User: The target is a DUF7553 family protein from Halobacteria, possibly just one domain of it: MEQERLDRARQELQWASEHADAHVRTQLESLEGGLFEEEEGTITKDDPGPKVDRVVEVMEKLDELEGEADHPDVAERIGSASDLLEAYLKNHPEDA

The starting binder is this nanobody: QVQLQESGGGLVQAGGSLTLSCAVSGLTSSPFTVGWFRQAPGKEREFVAAIRWLTGGAYYTDSVKGRFTISRDNAKNTVFLQMNSLKPEDTAVYYCAADFGGVSSLKTGEGKYDYWGQGTQVTVSS

The two are predicted to dock like this:
């Protein structure tokens, strides 16, 4: 479901940030915070999730970071997160 | 059944231009990523460019940056590779490939892509 895709995307980003060098890690942490922790983690049980425009912006930055990561495993997790966010958006067709 | 068909290949003089097309048919949903790879005789197939369908974000291998442009036309389910300033080392069979979210892998890796076209020959004469 959509929430499961968001949860997995967050897990991939957290793993990537924990294993990335400082440059990539700082950007990943900023992207994760901006996407999932807006207004101090206000995602609730009836939460519609992050806005499409925000998800698209994060995906664009993640796809760029995939090419900057030094370690292949980090790059793969970044790519996985971006793919999961795209899958999430395909179930929110309003702005896609 | 998803099918990919490349077109637009041919013989061109160095410094010339070609536009390759990849028509994606049999869709039940849009692809996640469409990529172009190429294989010169006696060499391994290599990544050229990819585009993320939803965002239009484009990525290139270093040797083609500034010369090649990947784009898409959502209405026609077609991806294009505009190749300018062609060099003899660009001679190869060019393949398009599509990812429908089945394998989490690098966009530069062949393993990410579920479906492949048959290829189109590009020959750049000096």
């Amino acid at each position: 479901m959509e929430q499961e895709r968001l949860d997995r995307a967050r897990q991939e980003l957290q793993w990537a940030s924990e294993h990335a060098d400082a440059h990539v890690r700082t950007q990943l942490e900023s992207l994760e915070g901006g996407l999932f922790e807006e207004e101090e983690g206000t995602i609730t049980k009836d939460d519609p999730g992050p806005k499409v425009d925000r998800v698209v912006e994060v995906m664009e930055k993640l796809d760029e970071l995939e090419g900057e990561a030094d370690h292949p495993d980090v790059a793969e997790r970044i790519g996985s997160a971006s793919d999961l966010l795209e899958a999430y958006l395909k179930n929110h067709p309003e702005d896609a | 059944q998803v099918q990919l068909q490349e077109s637009g290949g041919g013989l061109v003089q160095a410094g010339g231009s070609l536009t390759l097309s990849c028509a994606v048919s049999g869709l039940t949903s849009s692809p996640f990523t469409v990529g172009w790879f190429r294989q010169a005789p006696g060499k391994e197939r290599e990544f050229v460019a990819a585009i993320r369908w939803l965002t239009g974000g484009a990525y290139y291998t270093d040797s083609v940056k500034g010369r090649f442009t990947i784009s898409r036309d959502n209405a026609k389910n077609t991806v294009f590779l505009q190749m300018n300033s062609l060099k003899p080392e660009d001679t190869a069979v060019y393949y398009c490939a599509a990812d429908f979210g089945g394998v989490s892998s690098l966009k530069t890796g062949e393993g990410k892509y579920d479906y492949w076209g048959q290829g189109t020959q590009v020959t750049v004469s000096s």

Where do they meet?

Reply: The nanobody's three CDR loops sit against a helical face of the target. That face carries acidic residues, including Asp63, Glu66, Asp83 and Glu86, alongside Met59, Ala87 and Lys90. Numbering runs sequentially along each chain, without an antibody scheme. All the structures and changes in binding discussed here come from computation, not measurement.

User: The first mutant combines G57V in CDR2 with G109S in CDR3. Neither glycine has a steady contact with the target. What happens?

Reply: The pair is predicted to stabilize the complex, making this the best design so far. Val57 rests against the target's Asp63 and Glu64, while Ser109 makes no lasting contact. The binder's Thr55 gains a hydrogen bond to Asp63, though its Lys107 loses hydrogen bonds and its Arg52 leaves the target's Met59. Valine's added packing may help, but the two effects cannot be separated.

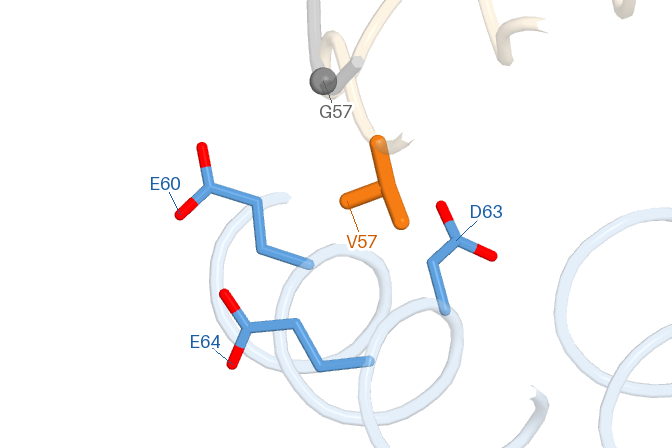
G57V beside the target's Glu60, Asp63 and Glu64, with the old residue gray, the new one orange and target residues blue. Each close-up shows one of several predicted models, with close polar atoms joined by dashes; the text counts only contacts that most of the models share.

User: What about S30Q with R52F? In CDR1, Ser30 hydrogen-bonds through its backbone to the target's Lys90. In CDR2, Arg52 touches the target's Ser82 and forms salt bridges with Asp63, Asp83 and Glu86.

Reply: This mutant is predicted to destabilize the complex greatly, and it has no reliable binding pose. Phenylalanine cannot pair with carboxylates, so the loss of arginine is the likelier cause, although the glutamine could contribute.

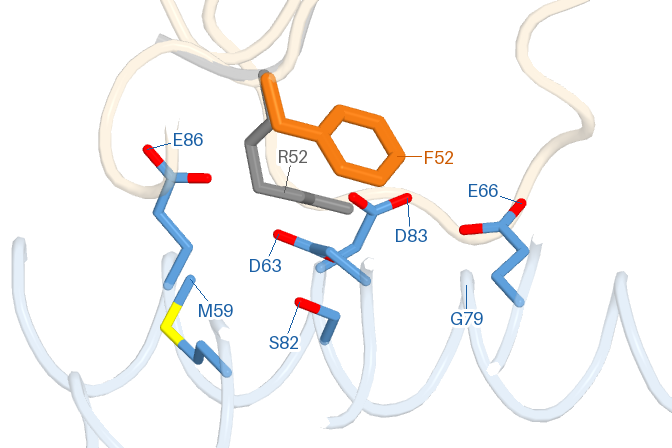
R52F overlaid on the earlier pose, near the target's Asp63, Asp83 and Glu86.

User: Lys112 in CDR3 forms a salt bridge with the target's Asp83. How does K112F fare?

Reply: On its own, it is predicted to destabilize the complex severely, leaving the binder's placement uncertain. The binder's Asp99 also lies near Asp83, so the lysine may both hold the target and offset repulsion between those acids. An aromatic ring supplies no such charge.

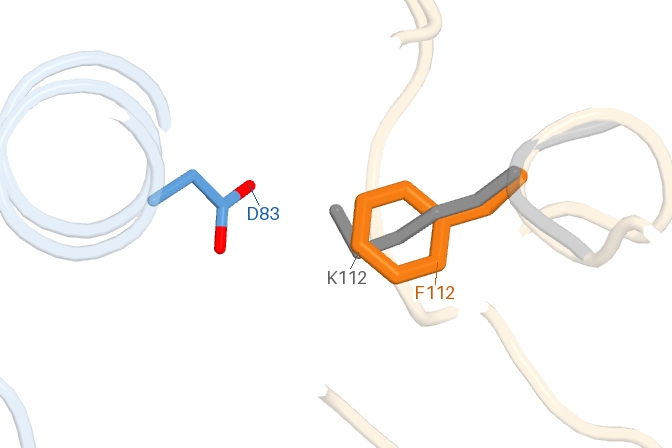
K112F overlaid on the earlier pose, with the target's Asp83.

User: Take S30V and T55E. Ser30 has its backbone bond to the target's Lys90, and Thr55 in CDR2 lies against Met59 and Glu60 while hydrogen-bonding to Asp63.

Reply: A large destabilization is predicted, with no convincing docked arrangement. Glutamate would bring negative charge close to the target's Glu60 and Asp63. That repulsion is a plausible cause, though the valine's share is unknown.

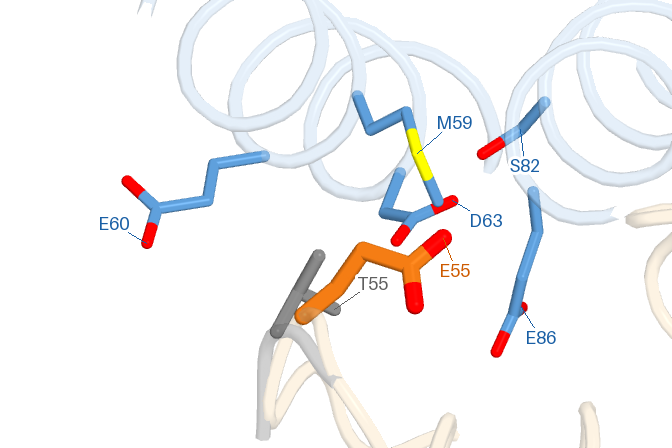
T55E overlaid on the earlier pose, near the target's Met59, Glu60 and Asp63.

User: And F32D with R52W? Phe32 in CDR1 nestles against the target's Asp83, Glu86, Ala87 and Lys90, and Arg52 bridges to three acids.

Reply: Together they are predicted to destabilize the complex sharply, and no dependable pose emerges. The mutant loses a broad packing surface and a positive charge while gaining a negative one. Any of these could matter on an acidic face.

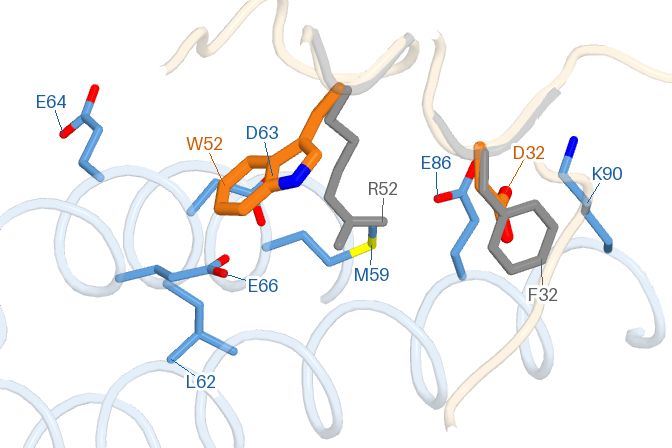
R52W and F32D overlaid on the earlier pose, near the target's Asp63, Glu86 and Lys90.

User: What does S29D with R52I do? Ser29 in CDR1 only grazes the target's Lys90, while Arg52 has the same salt bridges.

Reply: The prediction is a much less stable complex, without a trustworthy structure. Isoleucine cannot replace arginine's charge pairing, and an aspartate near Lys90 apparently does not compensate. The best design so far still carries just G57V and G109S.

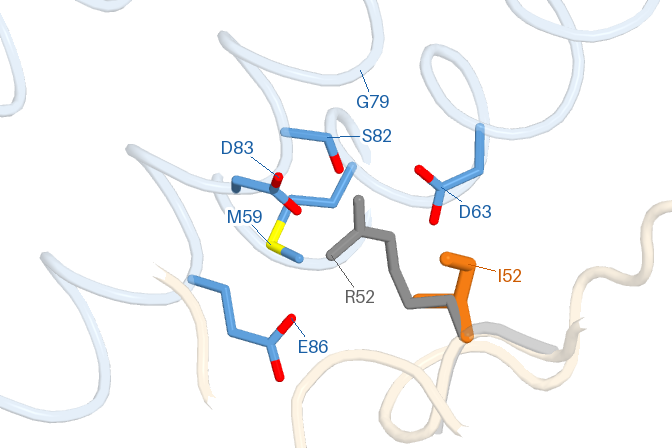
R52I overlaid on the earlier pose, near the target's Asp63, Asp83 and Glu86.

User: Lys107 in CDR3 makes a salt bridge with the target's Glu66. What comes of K107L?

Reply: It is predicted to stabilize the complex and joins the best design so far. Leu107 packs against Glu66, which now pairs with the binder's Arg52, while that arginine gives up the target's Ser82 and Glu86. The binder's Thr55 adds packing on Asp63, and its Leu106 reaches Pro72. Leucine may work because it covers the glutamate's carbon stem while a neighbour takes over the charge pairing.

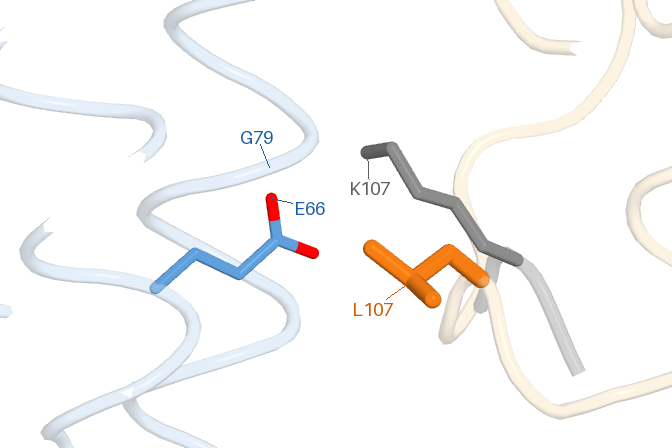
K107L with the target's Glu66 and Gly79.

User: What about F32D alone, replacing the ring that lies on the target's Asp83, Glu86, Ala87 and Lys90?

Reply: That single substitution is predicted to destabilize the complex greatly, and the pose becomes unreliable. So the substitution is harmful in the predictions even with the binder's Arg52 intact. Aspartate probably covers too little of the helix and repels the two nearby acids.

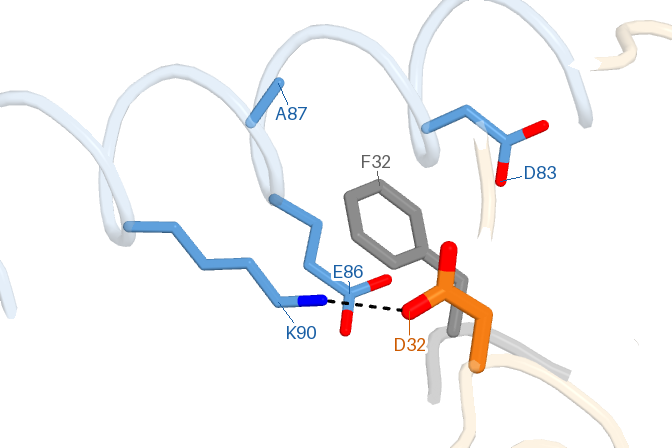
F32D with the target's Asp83, Glu86, Ala87 and Lys90.

User: How about S30K, where the serine's backbone bonds to the target's Lys90?

Reply: Predicted stability is essentially unchanged, so the best design so far keeps serine. Lys30 makes the same backbone hydrogen bond. Since that bond needs no particular side chain, the position may be fairly tolerant.

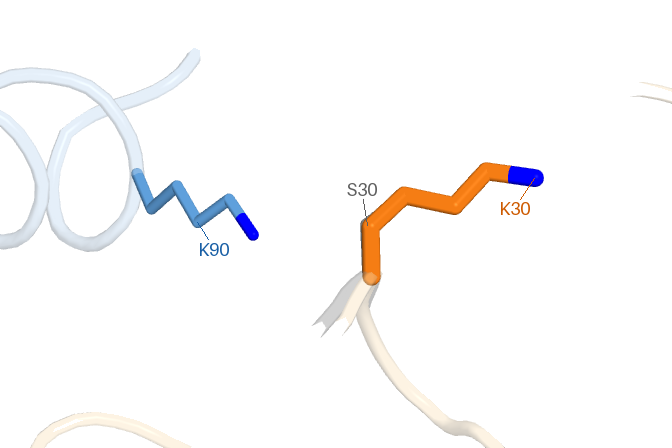
S30K with the target's Lys90.

User: Consider R52Y with S104R. Arg52 now bridges to the target's Asp63, Glu66 and Asp83, and Ser104 in CDR3 hydrogen-bonds to the target's Ser80.

Reply: This combination is predicted to destabilize the complex heavily, with no credible pose. Although net charge is preserved, an arginine at 104 probably cannot stand in for one seated among three acids. It may also crowd Ser80.

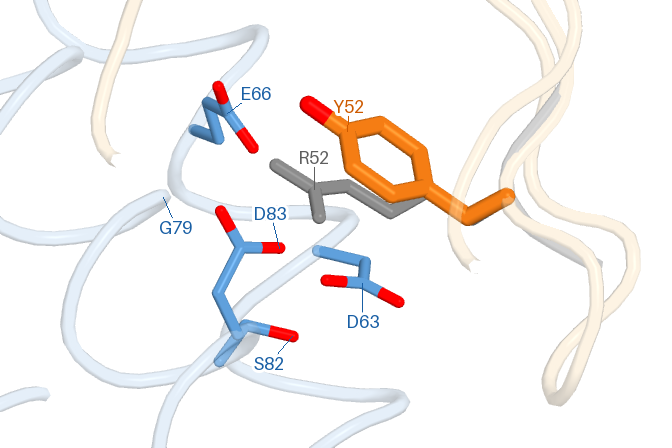
R52Y overlaid on the earlier pose, near the target's Asp63, Glu66 and Asp83.

User: Neither Val34 in CDR1 nor Phe100 in CDR3 touches the target steadily. What is the effect of V34M with F100L?

Reply: These substitutions are predicted to stabilize the complex, and both enter the best design so far. Neither new residue has a steady target contact either, so the contacts do not explain the gain. Altered packing within the nanobody might support its loops, but that is conjecture.

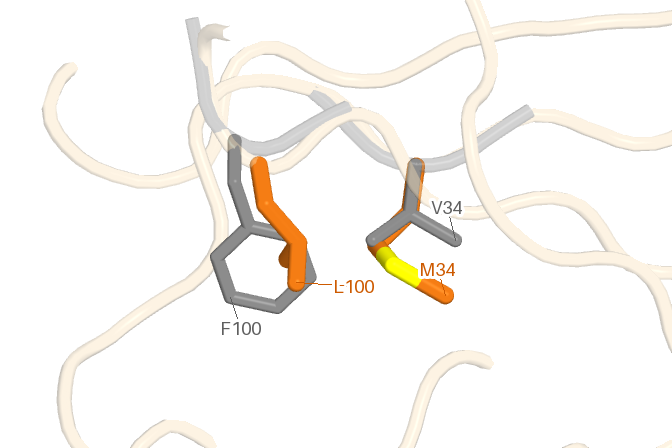
V34M and F100L, with no target residue near enough to be drawn.

User: What of F32L with L106P? Phe32 covers the target's helix from Asp83 to Lys90, and Leu106 in CDR3 rests on Pro72, Ala75 and Glu76.

Reply: The complex is predicted to be strongly destabilized, and its geometry is uncertain. Leucine lacks the ring's broad, flat surface, while proline shortens the side chain at 106 and restricts the loop's backbone. Either could be responsible.

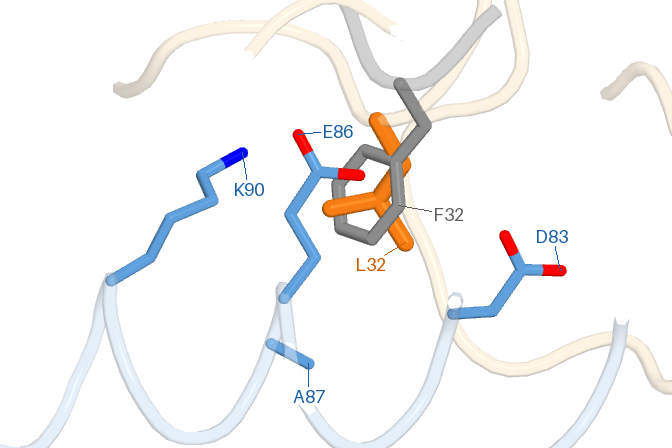
F32L with the target's Asp83, Glu86, Ala87 and Lys90.

User: Suppose L106K comes with L107R. Leu106 touches the target's Pro72, Ala75 and Glu76, and Leu107 touches Glu66.

Reply: The pair is predicted to leave stability about where it is, so both leucines stay. Lys106 retains Pro72 and Glu76 but loses Ala75. Arg107 packs on Glu66, forms salt bridges with Glu66 and Asp83, and hydrogen-bonds to the backbone of the target's Gly79. Meanwhile the binder's Arg52 trades Glu66 for Glu86 and bonds to Ser82. The new pairings may largely redistribute existing ones, and stripping water from charged groups carries a cost.

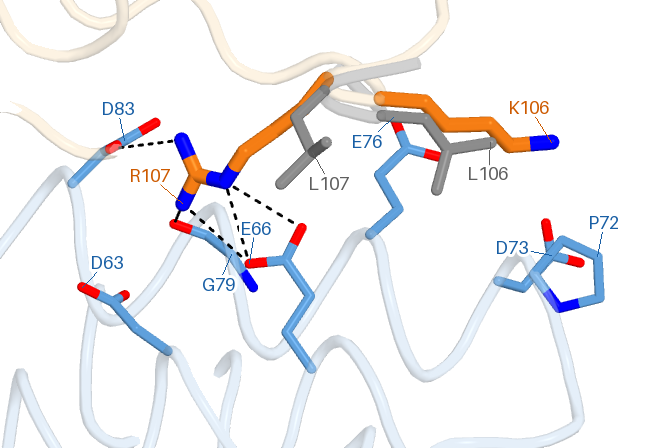
L107R and L106K among the target's Glu66, Pro72, Glu76, Gly79 and Asp83.

User: And Y59R with S104V? Tyr59 in CDR2 hydrogen-bonds to the backbone of the target's Asp63 and lies on Gly67. Ser104 both touches and hydrogen-bonds to Ser80.

Reply: They are predicted to destabilize the complex, so neither is kept. Arg59 still meets Gly67 and Val104 still meets Ser80, but both hydrogen bonds disappear. Losing those hydroxyl groups is a likely explanation, though their separate contributions are unknown.

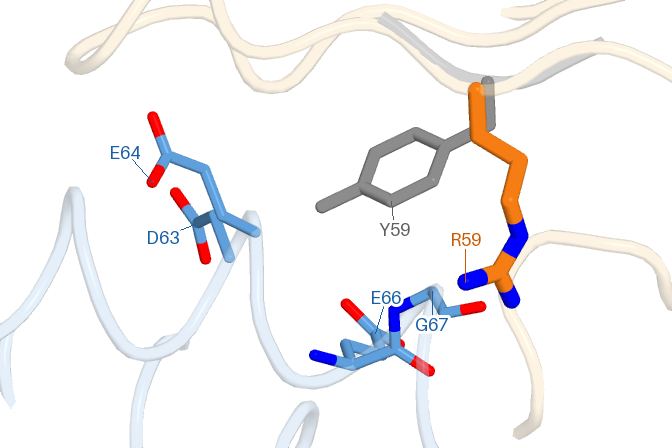
Y59R with the target's Asp63, Glu64, Glu66 and Gly67.

User: What happens with S104K and L106R, given Ser104's bond to the target's Ser80 and Leu106's packing on Pro72, Ala75 and Glu76?

Reply: A steep loss of stability is predicted, with no well-defined pose. Positive charge is evidently not enough, even on this acidic target. Lysine may be too long for the close fit at Ser80, or arginine may suit the leucine's patch poorly.

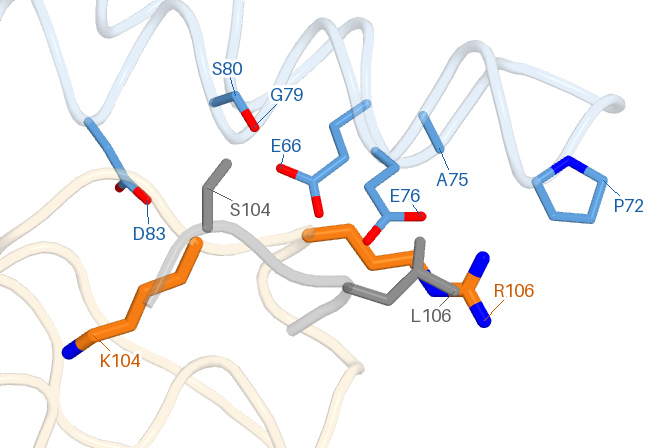
L106R and S104K near the target's Pro72, Ala75, Glu76 and Ser80.

User: How does L106R fare with T55I? Leu106 has those same contacts, while Thr55 packs against the target's Met59, Glu60 and Asp63 and hydrogen-bonds to Asp63.

Reply: This mutant is predicted to destabilize the complex greatly, and its placement cannot be trusted. Isoleucine keeps threonine's branching but lacks the hydroxyl for Asp63. Arg106 is also a suspect, since both mutants carrying it fare badly, though it never appears alone.

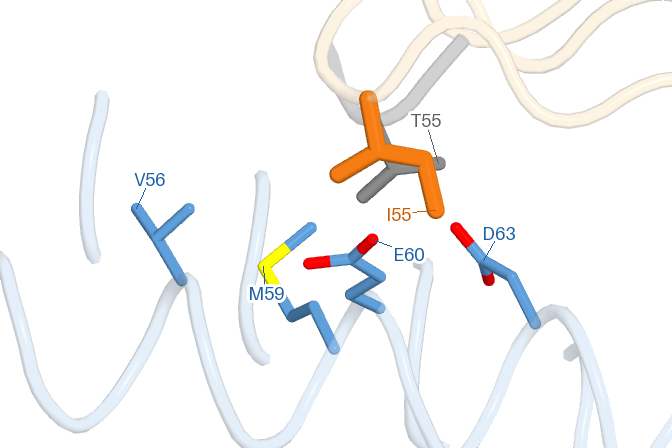
T55I overlaid on the earlier pose, near the target's Val56, Met59, Glu60 and Asp63.

User: Val57 sits against the target's Asp63 and Glu64. What does V57Y do?

Reply: It is predicted to destabilize the complex, so valine remains. Tyr57 touches the same two residues, and the contacts alone do not explain the decline. A compact side chain may simply fit this spot better than a large ring.

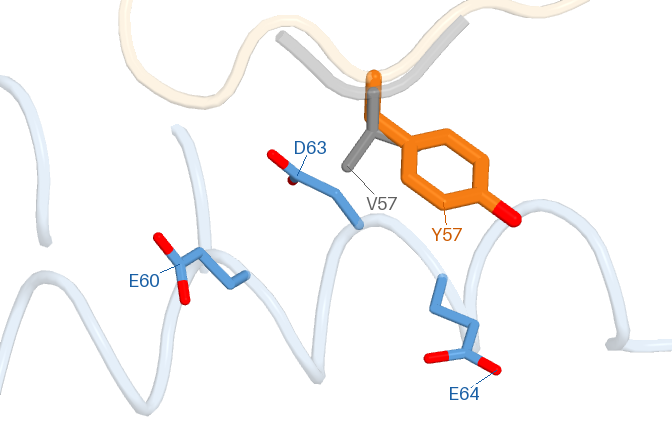
V57Y with the target's Glu60, Asp63 and Glu64.

User: Which design comes out best overall?

Reply: The one carrying V34M, G57V, F100L, K107L and G109S. It is predicted to form a far more stable complex than the starting nanobody, with moderate confidence in the modelled interface.

Its sequence is: QVQLQESGGGLVQAGGSLTLSCAVSGLTSSPFTMGWFRQAPGKEREFVAAIRWLTGVAYYTDSVKGRFTISRDNAKNTVFLQMNSLKPEDTAVYYCAADLGGVSSLLTSEGKYDYWGQGTQVTVSS

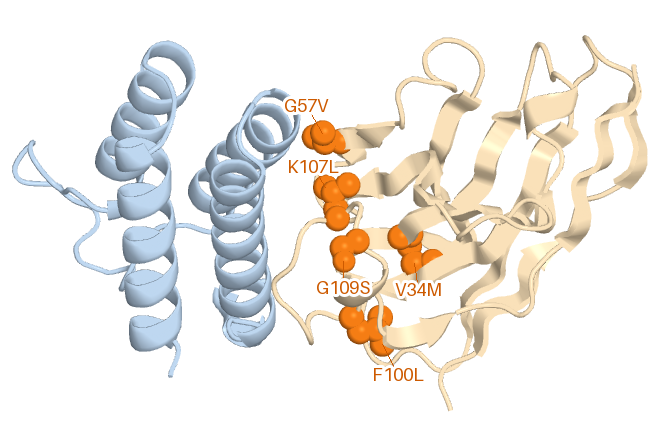
The final complex, with the target pale blue, the binder pale orange and the side chains that differ from the start as orange spheres.

User: What does this target want from a binder?

Reply: The predictions favor precisely placed positive charges surrounded by close packing. The binder's Arg52 pairs with the target's Asp63, Glu66 and Asp83, its Lys112 pairs with Asp83, and its Phe32 covers the helix around Ala87. Single substitutions support the importance of Lys112 and Phe32. Every mutant lacking Arg52 fares badly too, but each carries a second substitution.

Around that core, the predictions favor hydroxyl-bearing side chains at binder positions 55, 59 and 104, facing the target's Asp63 and Ser80, though this evidence also comes from paired substitutions. They favor compact valine at 57 and leucines at 106 and 107, where a lysine and arginine pair does about as well. Position 30 accepts serine or lysine, and Met34 with Leu100 seems to help without steady target contact.

They argue against acids at binder positions 32 and 55, a bulky ring at 57, long basic side chains at 104, and proline or arginine at 106, with only the cases at 32 and 57 shown in isolation. Above all, they favor keeping the charges at 52 and 112 over adding charge elsewhere.